# A nanobody against an AraC family regulator

The starting design is a 121-residue nanobody that rests all three of its binding loops, CDR1 to CDR3, on an AraC family transcriptional regulator from Bacillales, possibly a single domain of it. All structures, and all judgments of whether binding rises, falls or holds, are computed rather than measured.

Target: MAIQYKLEQLNHVQLIGVLRKYESDDEMQKDIPSFWQKVNNDGVVDDLIELSNQTLSGMLGVILQKEDNHFDYFIGVPCDNSNNNDSHFNTLELSAHKYVVIDAKGKVPEAIKSIMPKIYQELLPQAKFKTIRAPMFEHYLPGNTQSNDYITEIWIPIEVQTKD

Starting nanobody: QVQLQESGGGLVQPGGSLRLSCAASGFTLREYNTYWVRQAPEKGLEWVSTISLIGGSKYYADSVKGRFTVSRDNAKNTLYLQMNSLKPEDAAQYYCAKDNDNRTEKPFGYRGQGTQVTVSS

Folding the sequences together gives this model.
Amino acid sequence: MAIQYKLEQLNHVQLIGVLRKYESDDEMQKDIPSFWQKVNNDGVVDDLIELSNQTLSGMLGVILQKEDNHFDYFIGVPCDNSNNNDSHFNTLELSAHKYVVIDAKGKVPEAIKSIMPKIYQELLPQAKFKTIRAPMFEHYLPGNTQSNDYITEIWIPIEVQTKD
Amino acid sequence: QVQLQESGGGLVQPGGSLRLSCAASGFTLREYNTYWVRQAPEKGLEWVSTISLIGGSKYYADSVKGRFTVSRDNAKNTLYLQMNSLKPEDAAQYYCAKDNDNRTEKPFGYRGQGTQVTVSS
């Protein structure tokens, strides 16, 4: 079955949230579940949702590639400028980009783990757009992440290949 | 001027190992998703692995998981495939590929000439 996707434009947006720093992709990938668990258990999700300006509803998990193969993972929501008056939250600026957006339908994390190889095996090799080195993110829509009908969106930054 | 050149193939016994290399010129590997694919006689191209542009995430076909490892050396602009515990089923011409620009409509359409892997006792 062909993977269904849509193309979206997201203008510059400020996020408010929390981050963890990692020295490698492997370290980050192993830690992401425990990071989310702590954020959920500490009531941070409720605090962040209250600050959201709803540019995208729900929560974002953002992968930031740093120098020397270091990575940050950021959990947050879109916010208005000057919303951060608490020193334990970080802000993150996402530049304007186009994205390919793919629905991962089903329970988290199994749905995401199932679709990601297919994106890189089936979708991207034949795409008429080029992925670029900019932050990608998971968009967790409001809802029960343990439902078979739950949707996580995978947002991968792209540019359209042009010749003027 | 954009080129991919695969090397490192050869004859090995079942259970043996090989390391394939893919030297890229005319473009920077880390700016693209990059792939290993293979073609056995009388079969179409089979996807083997991907290393992603963002995050350097690695994905593998079920048939090679746990035996093959993809890697990339950005300083040498070279993609590698370490193949361990080789089986007769792995015998194929192996190619590295990059993301298509929008000038080709076939998956993995931009790839090198390939390198042959033969597995026999």

Numbering is sequential along each chain, not an antibody scheme, and residues belong to the binder unless marked as the target's.

Asn33, Thr50, Ser52 and Tyr59 gather around the target's helical Tyr120, with framework Trp47 against target Gln121. Leu53 and Ile54 supply aliphatic contacts from CDR2, while Tyr35, Pro107 and Phe108 meet the target's loop at Pro125 and Gln126.

Each mutant is made from the template, the best design so far, and compared with it. Substitutions carry forward only when a mutant becomes the template.

## Leu53 and the contacts around target Pro125

The first mutant has serine in place of Leu53, serine in place of Asn100 and tyrosine in place of Phe108. Leu53 lies along target Thr131, Ile132 and Arg133, Asn100 grazes target Pro125 and Ala127, and Phe108 rests on that proline. The mutant is predicted to bind worse. Tyr108 adds a hydrogen bond to the backbone of target Gln121, and Asp101 pairs with target Lys130, but Ser53 hardly reaches the surface and Gly55 loses its backbone bond to target Gln65. The losses probably outweigh these polar gains.

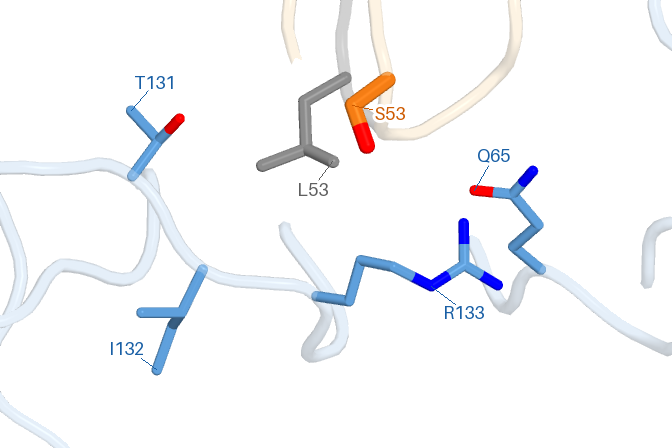
Serine in place of Leu53 near target Gln65 and Thr131 to Arg133, with the old side chain gray, the new one orange and target residues blue. Only one of the repeated predictions is pictured each time, with dashes for its possible hydrogen bonds; some don't hold up in repeat predictions, and the text doesn't count them.

Tyrosine in place of Phe108 now accompanies glycine in place of Leu53 and glutamate in place of Arg103, which brushes target Lys163. This is a far weaker predicted hit than the template, with no reliable bound position. Glycine removes the leucine's packing and may loosen CDR2, though its effect is not isolated.

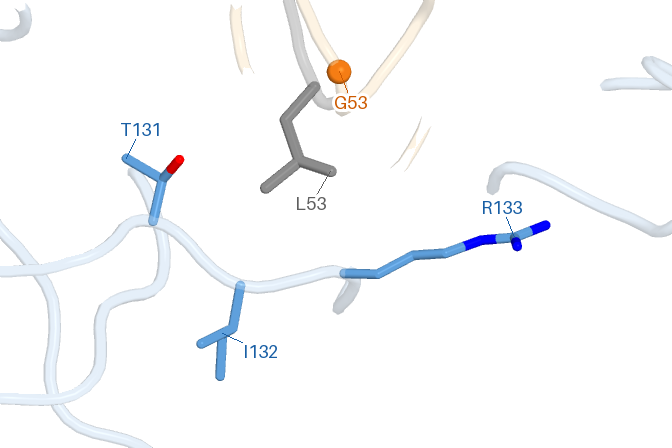
Glycine in place of Leu53, beside target Thr131, Ile132 and Arg133.

Consider asparagine in place of Tyr35, which leans on target Pro125, and proline in place of Lys58, which has no lasting contact. In the model, this mutant outbinds the starting design, and it becomes the template. Asn35 only skims target Tyr120, but Ser52 now hydrogen-bonds to that tyrosine, and the Ser57 backbone to target Asp25. Thr50 and Gly55 lose their hydrogen bonds, and Glu105 its salt bridge to target Lys128. CDR2 seems to resettle, perhaps through reduced bulk at 35 or a stiffer backbone at 58.

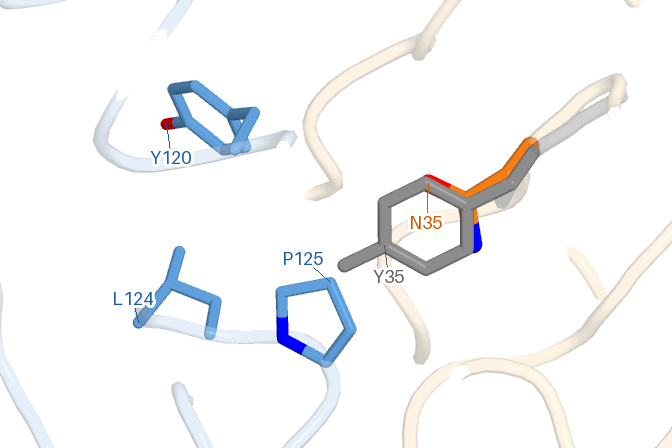
Asparagine in place of Tyr35, near target Tyr120, Leu124 and Pro125.

## Around target Tyr120 and its neighboring loop

Next come alanine in place of Ser52, a hydrogen-bond partner of target Tyr120, and alanine in place of Gly55, which just reaches target Gln65 and Phe71. The computed grip is about the same, so the template stays. Ala52 keeps the contact without the bond, Ala55 settles against target Phe71, and Arg30 and Asn100 gain hydrogen bonds. These gains may offset the missing hydroxyl.

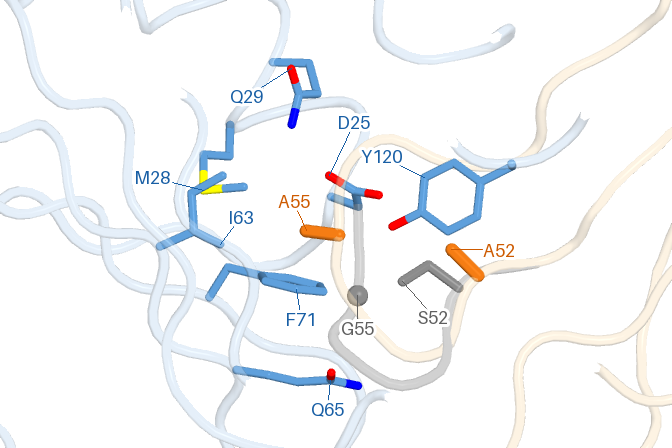
Alanines in place of Ser52 and Gly55, with target residues including Gln65, Phe71 and Tyr120.

In CDR3, take threonine in place of Asp99 and valine in place of Pro107. The aspartate grazes target Leu124 and Pro125, and the proline sits against target Pro125 and Gln126. Predicted binding is far worse, and no convincing complex emerges. Either original residue may help shape CDR3, proline by restricting its backbone.

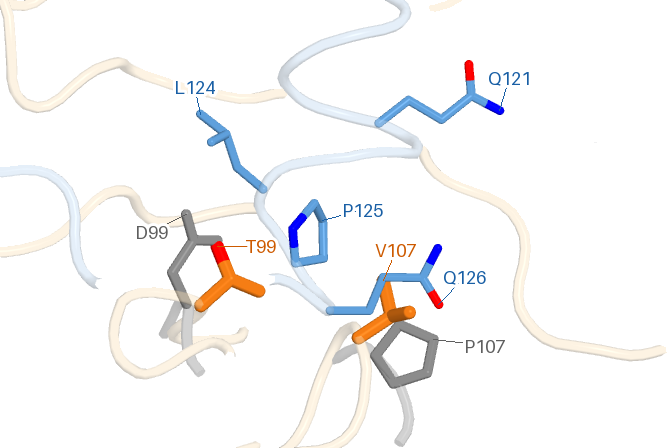
Threonine in place of Asp99 and valine in place of Pro107, overlaid on the template's pose near target Leu124 to Gln126.

Another mutant has valine in place of Tyr32, which touches target Lys130, and serine in place of Tyr59, which covers target Met116, Pro117 and Tyr120. It is a much weaker computed hit, with an uncertain placement. Neither small side chain can span what an aromatic ring does, so lost packing is a likely cause.

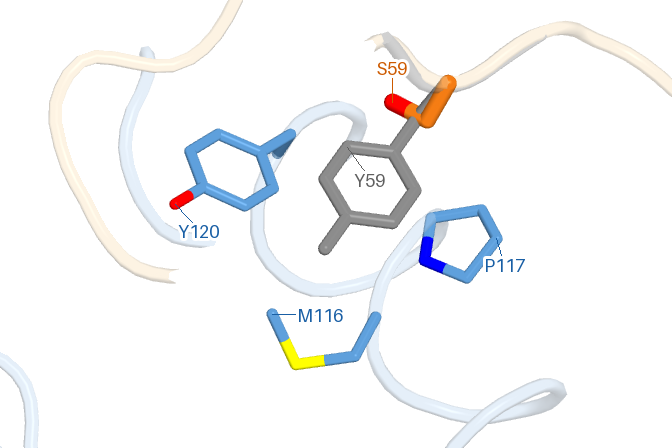
Serine in place of Tyr59, overlaid on the template's pose by target Met116, Pro117 and Tyr120.

Glutamate in place of Asn35 comes with valine in place of Asn100. Both asparagines make light contacts, the former with target Tyr120 and the latter with target Pro125, Ala127 and Phe129. The mutant is expected to underperform the template badly, and it finds no dependable pose. Such light contacts do not explain this, although burying a charge at 35 could be costly.

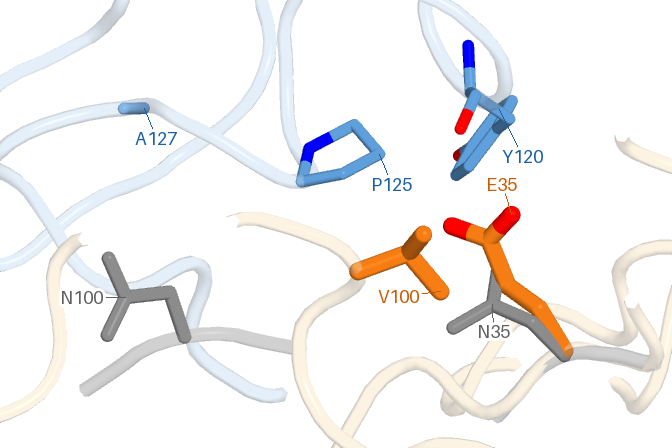
Glutamate in place of Asn35 and valine in place of Asn100, overlaid on the template's pose near target Tyr120, Pro125 and Ala127.

## The tip of CDR2

Now take tryptophan in place of Ile54, which nestles against target Met136 and Pro157, and serine in place of Asn102, which meets target Gln161. The modelled grip is neither clearly tighter nor looser. Trp54 keeps isoleucine's partners, adds target Tyr120, Thr131, Pro135 and Ile156, and hydrogen-bonds to the backbone of target Ala134. However, Asn33 and Leu53 lose their hold on target Thr131, Tyr32 leaves target Lys130, and Ser102 makes little contact. The large ring seems to gain at its neighbors' expense.

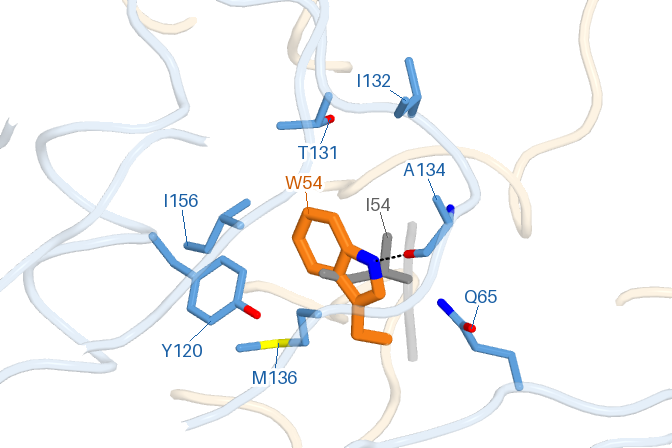
Tryptophan in place of Ile54, among target residues including Tyr120, Thr131, Ala134 and Met136.

The next mutant combines alanine in place of Gly55, threonine in place of Ser57 and glycine in place of Pro107. Gly55 skims target Gln65 and Phe71, Ser57 bonds to target Asp25 through backbone and side chain, and Pro107 lies on target Pro125 and Gln126. Binding is predicted to be worse. Thr57 trades the backbone bond for packing, Ala55 makes only glancing contacts, and Gly107 bonds backbone to backbone with target Pro125. That bond may not repay the loss of proline's packing and rigidity.

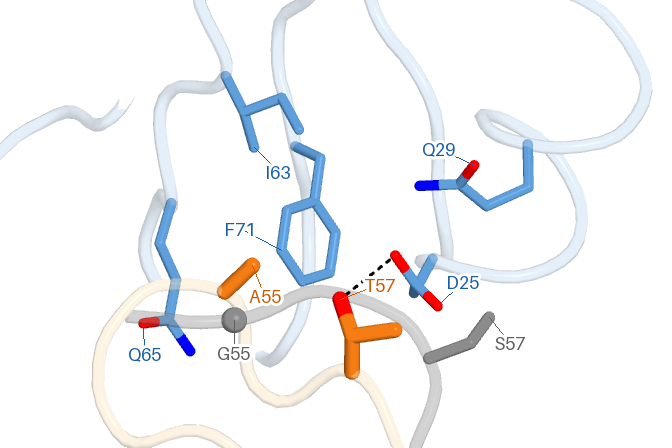
Alanine in place of Gly55 and threonine in place of Ser57, near target Asp25, Gln65 and Phe71.

Serine in place of Leu53 returns, with isoleucine in place of Ser57, changing the partners of target Thr131 to Arg133 and target Asp25. The predicted hit is comparable to the template, which is kept. Ser53 hydrogen-bonds to target Thr131, Ile57 rests against target Asp25, and Gly55 regains its bond to target Gln65. Packing and hydrogen bonding change places, apparently at little net cost.

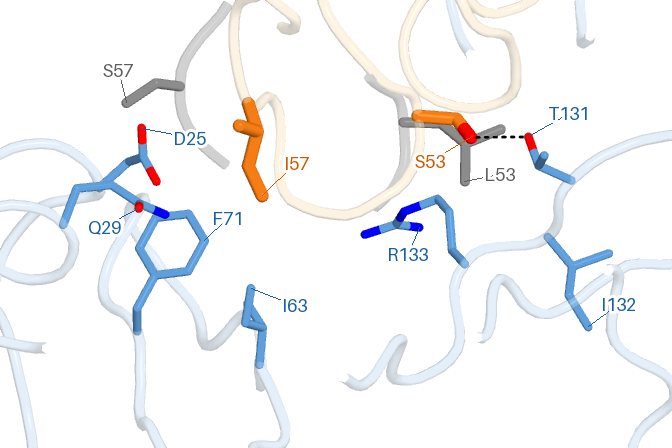
Serine in place of Leu53 and isoleucine in place of Ser57, with target Asp25 and Thr131 to Arg133.

## CDR1 and target Arg133

Here we have asparagine in place of Arg30, threonine in place of Asn33 and lysine in place of Gly56. Arg30 sits near the like charge of target Arg133, Asn33 touches target Tyr120 and bonds to target Thr131, and Gly56 brushes target Asp25 and Phe71. The mutant is predicted to fall far short of the template and cannot be placed reliably. Threonine may miss asparagine's hydrogen bond, or lysine may not fit where glycine does.

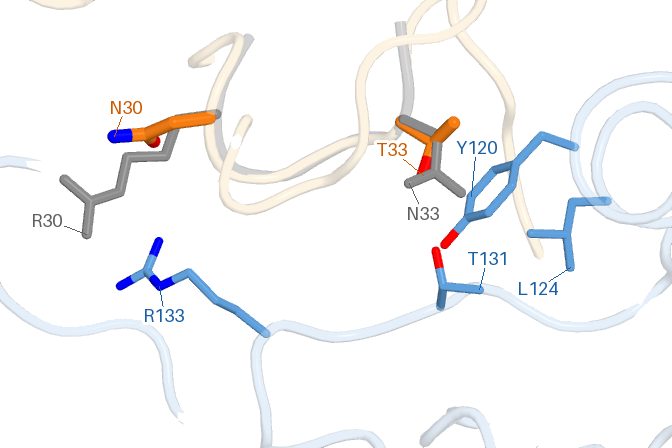
Asparagine in place of Arg30 and threonine in place of Asn33, overlaid on the template's pose by target Tyr120, Thr131 and Arg133.

The same sites next carry glutamate in place of Arg30, tyrosine in place of Asn33 and arginine in place of Gly56. The computed grip is far looser, again without a settled pose. Glutamate should complement target Arg133, so suspicion falls on positions 33 and 56, which both mutants alter.

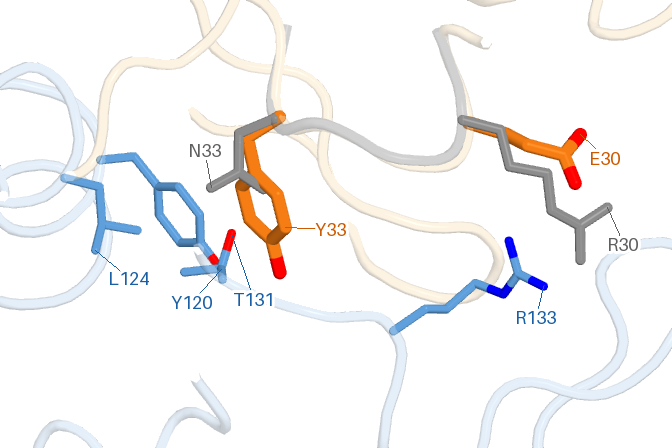
Glutamate in place of Arg30 and tyrosine in place of Asn33, overlaid on the template's pose by target Tyr120, Thr131 and Arg133.

Lysine in place of Arg30 keeps the positive charge near target Arg133, and comes with serine in place of Asp99, at the edge of target Leu124 and Pro125. Predicted binding is much worse. Lys30 scarcely meets the arginine, Ser99 has no stable contact, and both Tyr32's packing and Ser57's backbone bond disappear. With the earlier threonine mutant, this suggests a structural role for Asp99, though neither isolates it.

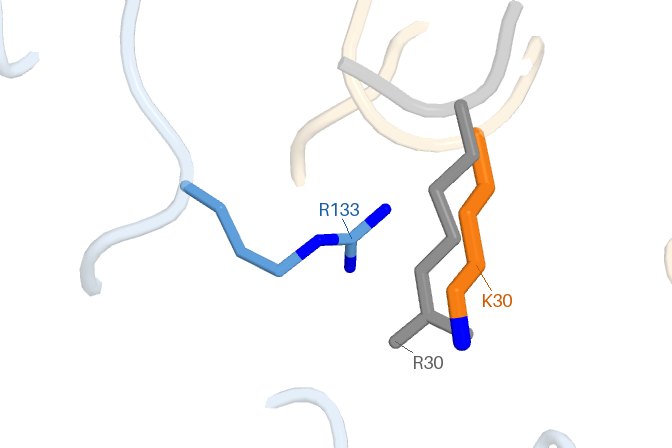
Lysine in place of Arg30, beside target Arg133.

## The nonpolar contacts of CDR2 and the CDR3 edge

Consider glutamate in place of Leu53, methionine in place of Asn100 and histidine in place of Asn102. Leu53 lines target Thr131 to Arg133, Asn100 lightly meets target Pro125, Ala127 and Phe129, and Asn102 contacts target Gln161. This is a far weaker modelled hit, lacking a trustworthy pose. Since serine can be tolerated at 53, the new charge or the CDR3 changes may matter more than losing leucine.

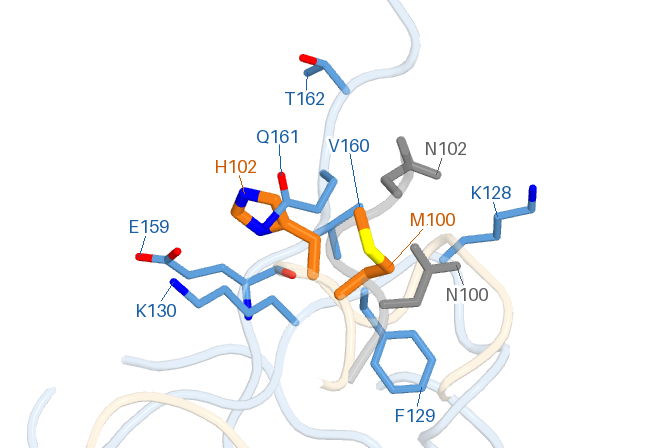
Methionine in place of Asn100 and histidine in place of Asn102, overlaid on the template's pose near target Phe129 and Gln161.

Leucine in place of Ile54 and methionine in place of Phe108 alter the contacts with target Met136 and Pro157 and with target Pro125, respectively. The mutant is expected to trail the template by a wide margin, and its position is unresolved. Both sites remain hydrophobic, so shape probably matters at one or both.

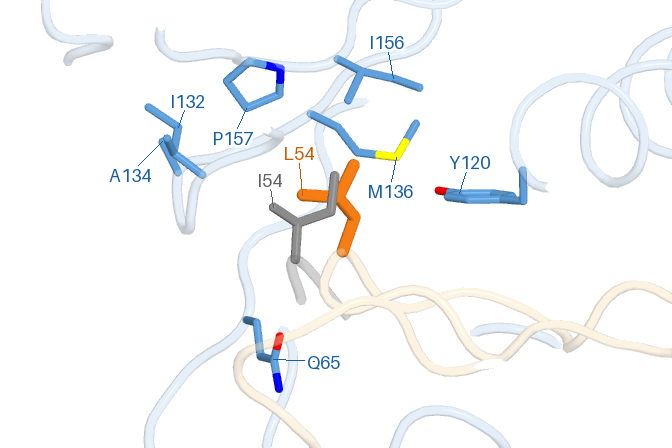
Leucine in place of Ile54, near target Met136, Ile156 and Pro157.

## Facing target Asp25 and Phe71

Alanine in place of Ser52 and alanine in place of Gly55 now join threonine in place of Ser57. The serines bond to target Tyr120 and Asp25, and the glycine grazes target Gln65 and Phe71. The predicted grip is tighter, and this mutant becomes the template. Ala52 rests on target Tyr120, Ala55 meets target Phe71 while its backbone bonds to target Gln65, and Thr57 both bonds to and presses against target Asp25. The two alanines alone are neutral, so threonine makes the difference in their company, perhaps by adding a methyl group while retaining a hydroxyl.

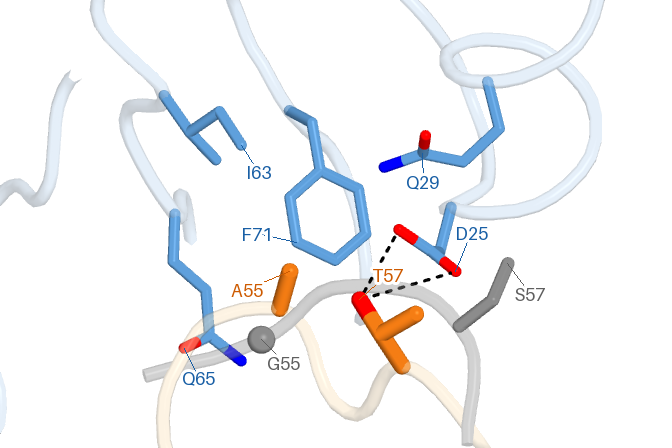
Alanine in place of Gly55 and threonine in place of Ser57, facing target Asp25, Gln65 and Phe71.

This template receives leucine in place of Asn35, arginine in place of Ala55 and threonine in place of Phe108. Asn35 skims target Tyr120, Ala55 engages target Gln65 and Phe71, and Phe108 covers target Pro125. Computed binding is far worse. Arg55 keeps alanine's contacts and adds a salt bridge to target Asp25, but Thr108 loses touch with the target and Leu35 only brushes target Pro125. Taking the aromatic ring off that proline may cost more than the bridge returns.

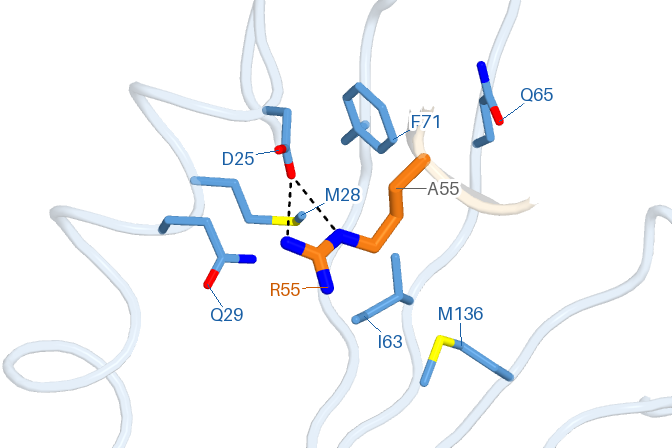
Arginine in place of Ala55, near target Asp25, Ile63, Gln65 and Phe71.

Glutamate in place of Arg30, which lies against target Arg133, is paired with histidine in place of Thr57, the partner of target Asp25. This is a stronger predicted hit and becomes the template. Glu30 forms a salt bridge and a backbone hydrogen bond with target Arg133. His57 preserves the bond and packing at target Asp25 and extends to target Gln29. Turning repulsion into attraction and widening the contact may both contribute.

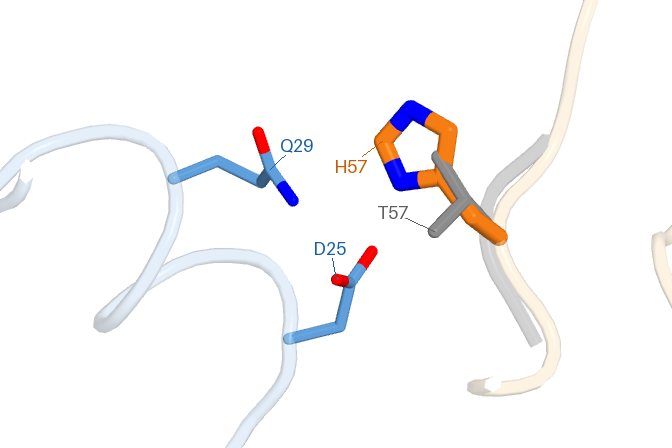
Histidine in place of Thr57, beside target Asp25 and Gln29.

## The interface as a whole

That template is the best design overall, with a confidently modelled interface and far better predicted binding than the start. It carries Glu30, Asn35, Ala52, Ala55, His57 and Pro58.

Final nanobody: QVQLQESGGGLVQPGGSLRLSCAASGFTLEEYNTNWVRQAPEKGLEWVSTIALIAGHPYYADSVKGRFTVSRDNAKNTLYLQMNSLKPEDAAQYYCAKDNDNRTEKPFGYRGQGTQVTVSS

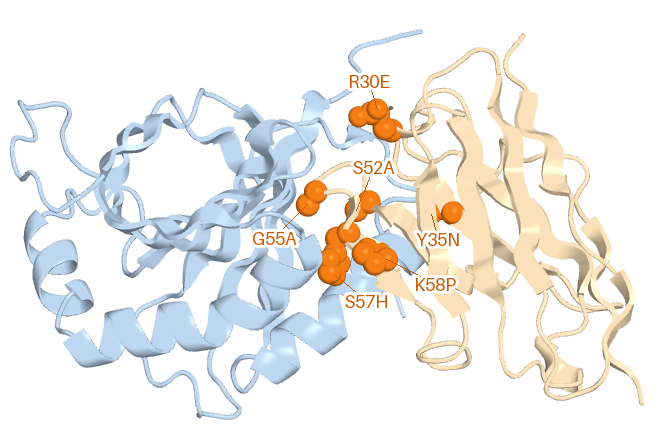
The final complex, with the target pale blue, the binder pale orange and side chains that differ from the start as orange spheres.

The predictions favor surrounding target Tyr120 with a hydrogen-bonding Asn33, small residues at 50 and 52, and an aromatic Tyr59, with Trp47 on the same helix. They favor aliphatic Leu53 and Ile54 at the CDR2 tip, and the rings of Pro107 and Phe108 against target Pro125. Around this core, the preferred combination has an acid at 30 facing target Arg133, alanine at 55 against target Phe71, and a side chain at 57 that both packs and hydrogen-bonds at target Asp25.

They disfavor mutants that remove the rings at 59, 107 or 108, replace Asn33 or Asp99, or put a long basic side chain in place of Gly56. Because the substitutions come in groups, these warnings apply most firmly to the combinations tried. On this surface, a new polar contact cannot be counted on to repay lost packing.